Scientist: The target is the sulfur carrier protein TusA from Vibrio cholerae serotype O1.

Target sequence: MTFNPNIATHTLEAEGLRCPEPVMMVRKTIRTMLDGEVLLVTADDPSTTRDIPSFCRFMDHQLLGAQIDQLPYQYLIKKGLA

Starting antibody Fv, numbered sequentially along each chain: VH: QVQLVQSGAEVKKPGASVKVSCKASGYTSASANAHWVRQAPGQGLEWMGRIILDSGHTKYAPRLQDRVTMTRDTSTSTVYMELSSLRSEDTAVYYCARTQFYESKFEMYWGQGTTVTVSS VL: DVVMTQSPLSLPVTLGQPASISCKSSQSLVYGPGYNALNWFQQRPGQSPRRLIYEAFPRDSGVPDRFSGSGSGTDFTLKISRVEAEDVGVYYCMQDVDGIGTFGQGTRLEIK

Colleague: Every structure and outcome here comes from computational prediction, not from measurement.

Scientist: The VL Val97 backbone hydrogen-bonds to target Arg57. What does V97W do?

Colleague: Predicted affinity decreases, so valine stays. The complex cannot be modelled reliably, leaving no contacts to explain why.

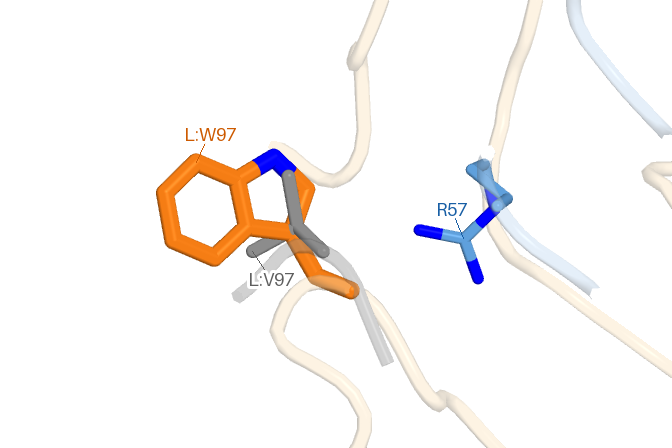
VL V97W beside target Arg57, with the old side chain gray, the new one orange and target residues blue. Dashes in these pictures mark polar contacts in a single prediction; some don't hold up in repeat predictions, and the text doesn't count them.

Scientist: What about VH F101Y with VL Y35N? VH Phe101 touches target Val23, while VL Tyr35 lies against target Thr49, Arg50 and Pro53 and hydrogen-bonds to the Thr49 backbone.

Colleague: This design is predicted to bind much more tightly and becomes the parent sequence. VH Tyr101 adds target Phe55, VL Asn35 hydrogen-bonds to the target's Arg50 backbone, and VL Tyr31 reaches target Ser54. Extra aromatic packing or a less bulky VL loop may help, but neither mutation is isolated.

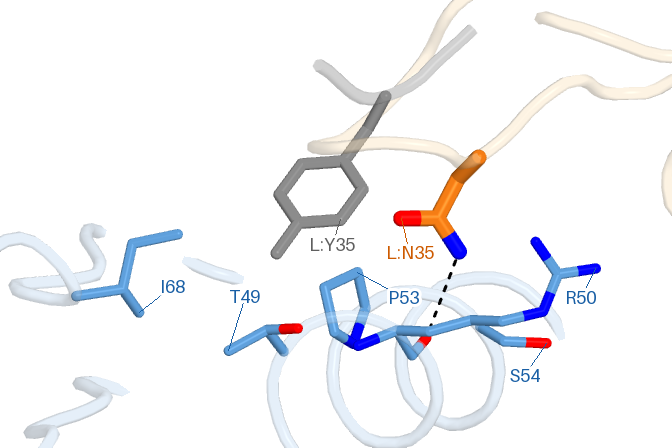
VL Y35N with target Thr49, Arg50, Pro53 and Ser54.

Scientist: VL Glu55 now forms a salt bridge with target Arg57. How does E55Y fare?

Colleague: Predicted affinity is about the same, so glutamate remains. The tyrosine rests on target Ser54, and VL Asn35 loses target Arg50. New VH contacts with target Met59, Leu81 and Ala82 may offset the losses.

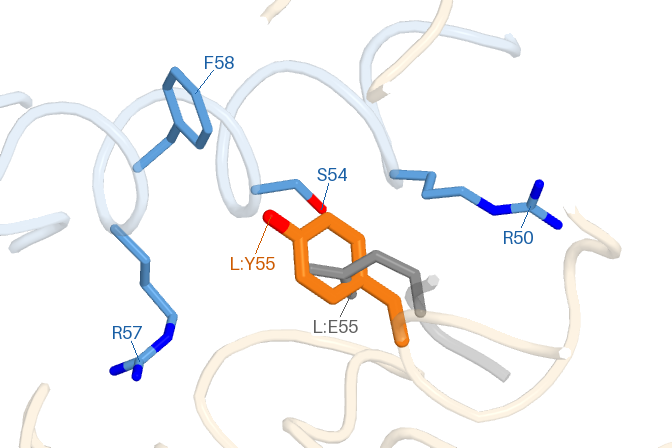
VL E55Y with target Arg50, Ser54 and Arg57.

Scientist: VL Asp96 holds target Arg57 through a salt bridge and a backbone hydrogen bond. And D96Q?

Colleague: Predicted binding hardly changes, and the parent sequence stands. The backbone bond survives, while both VL salt bridges to that arginine disappear, suggesting those charge pairs are dispensable here.

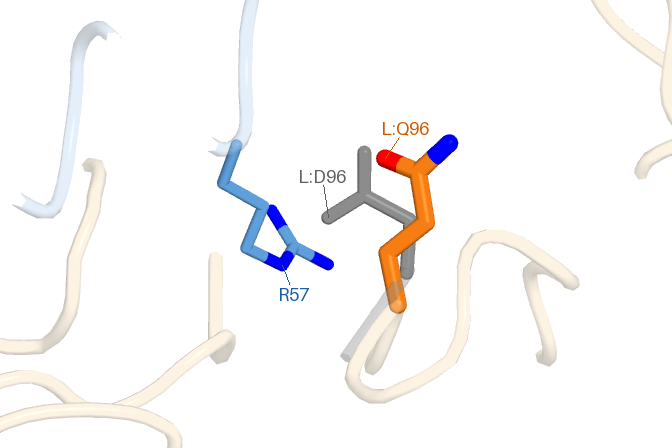
VL D96Q beside target Arg57.

Scientist: VH Gln100 only grazes target Phe58. What happens with Q100Y?

Colleague: Predicted affinity increases, and the mutation is carried forward. The tyrosine itself makes just as little contact, so the effect is probably indirect, perhaps through loop shape. VH Tyr101 gains target Phe58, VH Ile52 meets target Met59, and VH Glu103 replaces VH Ser104 against target Pro20.

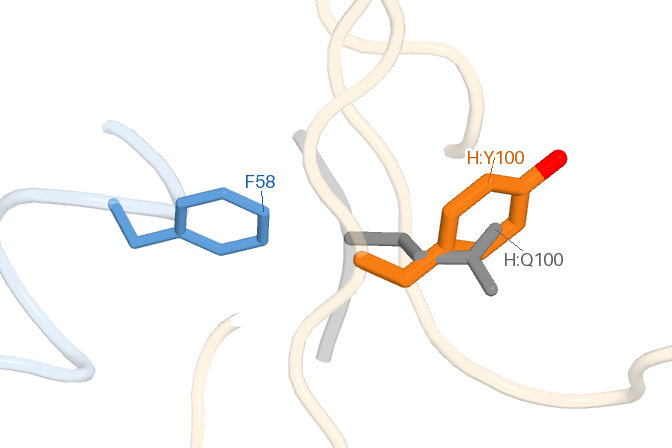
VH Q100Y beside target Phe58.

Scientist: Suppose VH Y101F is paired with VL N35L. The tyrosine touches target Val23, Phe55 and Phe58, and the asparagine bonds to the target's Arg50 backbone.

Colleague: The design is predicted to bind about as tightly and is not kept. VH Phe101 retains the same partners. VL Leu35 lacks the hydrogen bond but lies against target Arg50 and Pro53, possibly an even trade.

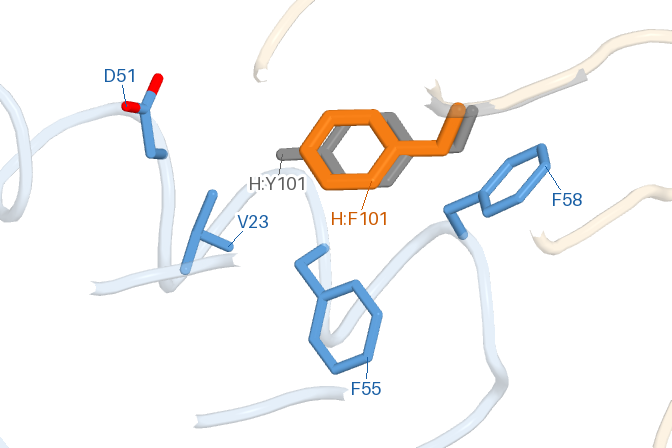
VH Y101F with target Val23, Phe55 and Phe58.

Scientist: And VH Y101F with VH S31D, where the serine touches target Met59?

Colleague: Predicted affinity stays level, so neither is adopted. VH Asp31 forms salt bridges with target Arg27 and Arg31, and VH Phe101 preserves the ring's contacts. VL Asn35 loses packing against target Arg50. The new charge pairs may only just repay the cost of shedding water.

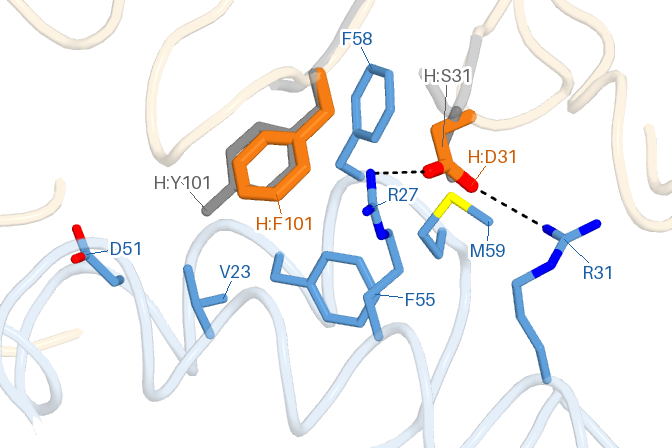
VH S31D and Y101F with target Val23, Arg27, Arg31, Phe55 and Phe58.

Scientist: VH Phe106 touches target Phe58, and VL Tyr31 touches target Pro53, Ser54 and Arg57. What about VH F106Y with VL Y31D?

Colleague: This design is predicted to bind much more weakly and is dropped. VH Tyr106 hydrogen-bonds to the target's Ser54 backbone. VL Asp31 forms a salt bridge with target Arg57 but leaves Pro53 and Ser54, and VL Asn35 loses target Arg50. Losing the VL ring may be the cause, though neither mutation is isolated.

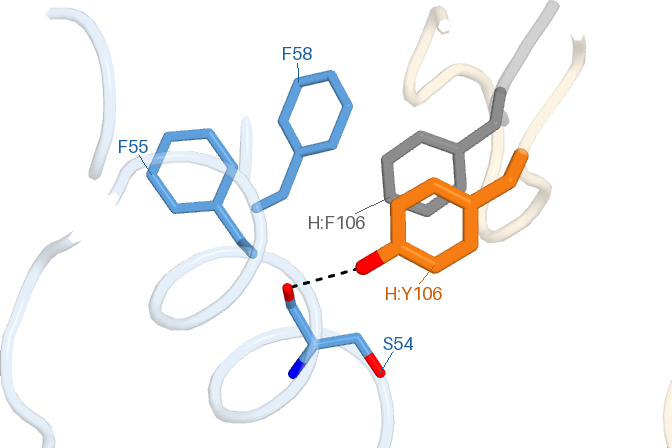
VH F106Y with target Ser54, Phe55 and Phe58.

Scientist: What does VH Y101F do alone, at its patch of target Val23, Phe55 and Phe58?

Colleague: There is little change in predicted binding, and tyrosine stays. Phenylalanine covers the same patch and also touches target Arg27. In this background the hydroxyl appears unnecessary.

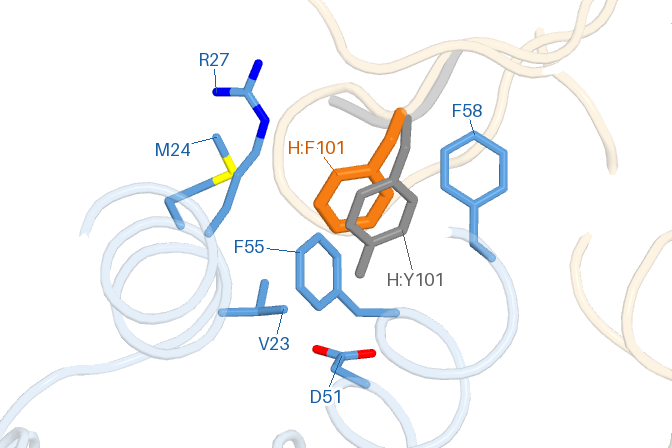
VH Y101F with target Val23, Arg27, Phe55 and Phe58.

Scientist: VH Ser31 contacts target Met59, and VL Tyr31 contacts target Pro53, Ser54 and Arg57. What comes of VH S31D with VL Y31F?

Colleague: The design is predicted to bind more tightly, and both mutations enter the parent sequence. VH Asp31 keeps target Met59 and forms a salt bridge with target Arg27. VL Phe31 retains the ring's partners, while VL Asn35 and Glu55 gain hydrogen bonds to target Ser54. Removing the hydroxyl may let those neighbours settle, though the credit cannot be divided between the mutations.

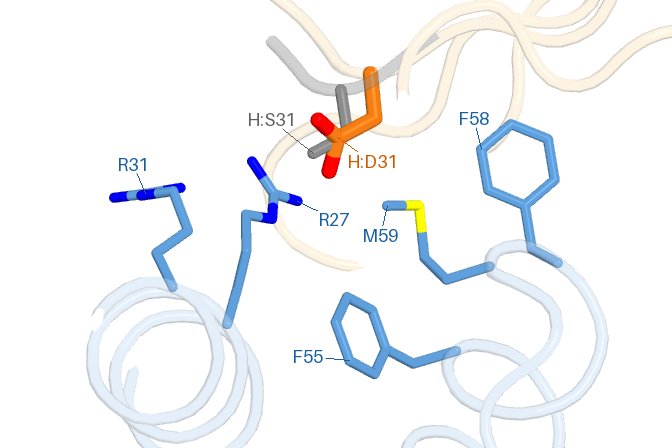
VH S31D with target Arg27, Arg31 and Met59.

Scientist: VH Thr99 sits against target Phe58. How about T99E together with VH Y101F, whose ring shares that partner?

Colleague: Predicted affinity is essentially unchanged, and the parent sequence is retained. Both new side chains keep the old contacts, which may explain it. An added backbone hydrogen bond from VH Ser29 to target Arg27 brings no evident benefit.

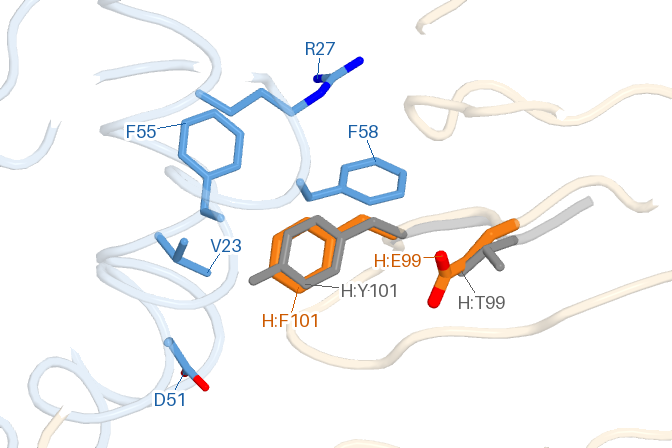
VH T99E and Y101F with target Val23, Phe55 and Phe58.

Scientist: VH Asn33 touches target Phe58 and hydrogen-bonds to its backbone, while VL Glu55 bonds to target Ser54. What about VH N33W with VL E55W?

Colleague: Predicted affinity decreases sharply, and both are dropped. No dependable bound arrangement emerges. Bulky rings may crowd these polar sites, but either mutation could be responsible.

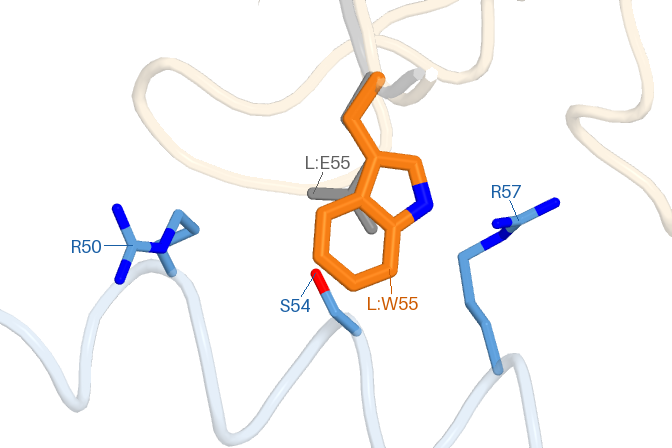
VL E55W with target Arg50, Ser54 and Arg57.

Scientist: Consider VH D31E with VL G34D. The VH aspartate pairs with target Arg27 and touches target Met59, while the glycine has no stable contact.

Colleague: Predicted binding is similar, so neither is carried forward. VH Glu31 shifts the salt bridge to target Arg31. VL Asp34 hydrogen-bonds to target Thr49 and touches target Arg50, but VH Ser104 loses its bond to target Asp51. These exchanges may cancel out.

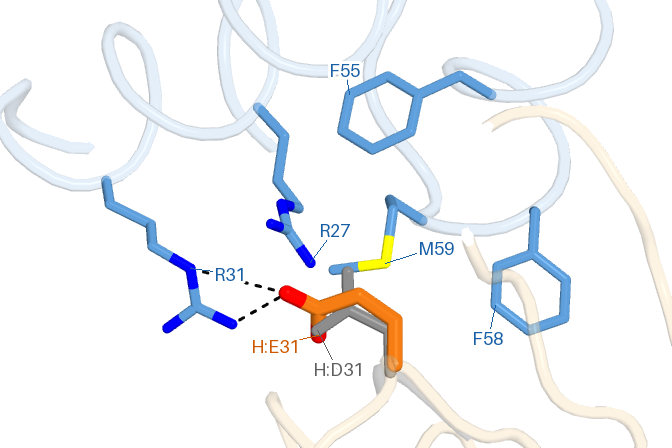
VH D31E with target Arg27, Arg31 and Met59.

Scientist: VL Val97 now only brushes target Arg57. What does V97L do?

Colleague: Predicted affinity holds steady, and valine remains. Leucine makes equally slight contact. Given the earlier tryptophan result, this position may accept a modest increase in size but not a large ring.

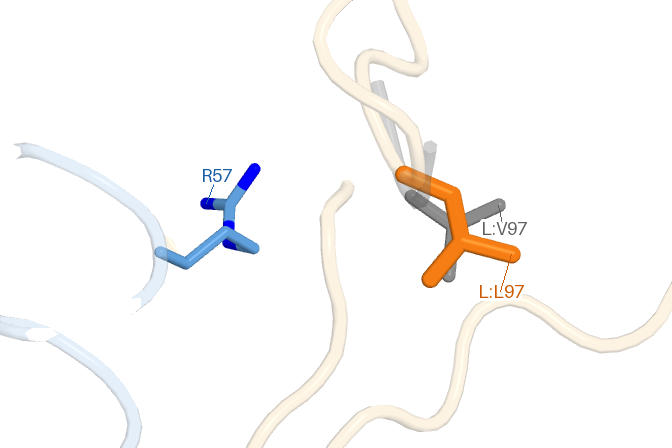
VL V97L beside target Arg57.

Scientist: And VH T99E with VL G32F? The threonine rests on target Phe58, and the glycine scarcely reaches target Pro53.

Colleague: Predicted affinity increases, and both are kept. VH Glu99 stays against target Phe58, while VL Phe32 spreads across target Thr49, Pro53, Leu63, Ala66 and Ile68. VL Asn35 trades its bonds to target Arg50 and Ser54 for the Thr49 backbone. Covering that largely hydrophobic patch is the likeliest explanation, although G32F is never tried alone.

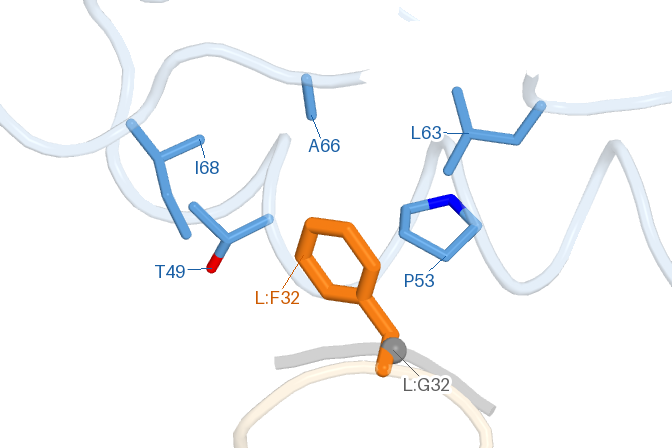
VL G32F with target Thr49, Pro53, Leu63, Ala66 and Ile68.

Scientist: Which design ranks highest overall?

Colleague: The one carrying VH S31D, T99E, Q100Y and F101Y with VL Y31F, G32F and Y35N. It is predicted to bind much more tightly than the start, with a confidently modelled interface.

Its sequence: VH: QVQLVQSGAEVKKPGASVKVSCKASGYTSADANAHWVRQAPGQGLEWMGRIILDSGHTKYAPRLQDRVTMTRDTSTSTVYMELSSLRSEDTAVYYCAREYYYESKFEMYWGQGTTVTVSS VL: DVVMTQSPLSLPVTLGQPASISCKSSQSLVFFPGNNALNWFQQRPGQSPRRLIYEAFPRDSGVPDRFSGSGSGTDFTLKISRVEAEDVGVYYCMQDVDGIGTFGQGTRLEIK

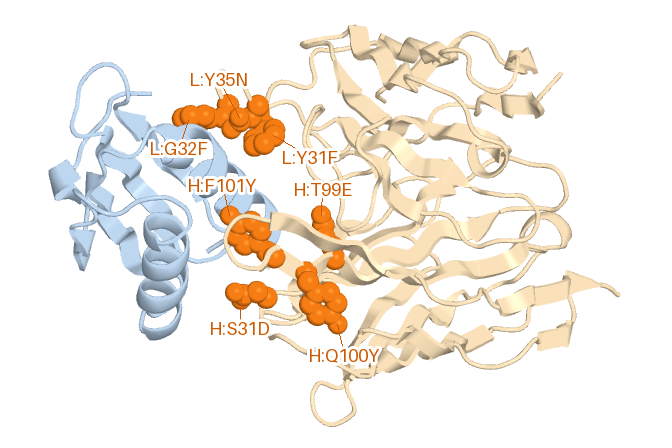
The whole final complex, with the target pale blue, the binder pale orange and side chains that differ from the start as orange spheres.

Scientist: So what does this target want from a binder?

Colleague: The predictions favor aromatic rings on two patches. VH 101 and 106 cover the surface around target Val23, Phe55 and Phe58, with phenylalanine or tyrosine serving at 101. VL Phe31 and Phe32 cover target Pro53 and extend toward Leu63, Ala66 and Ile68. Tyrosine at VH 100 seems to help indirectly.

Around these, they favor small hydrogen-bonding residues, such as asparagine at VH 33 and VL 35, though leucine is tolerated at the latter. Complementary charges line the interface: VH Asp31 faces target Arg27 and Arg31, VH Arg50 faces target Asp60, and VL Asp96 faces target Arg57. Extra salt bridges, however, do not reliably raise predicted affinity.

The predictions disfavor tryptophan at VL 97, paired tryptophans at VH 33 and VL 55, and VL Y31D combined with VH F106Y.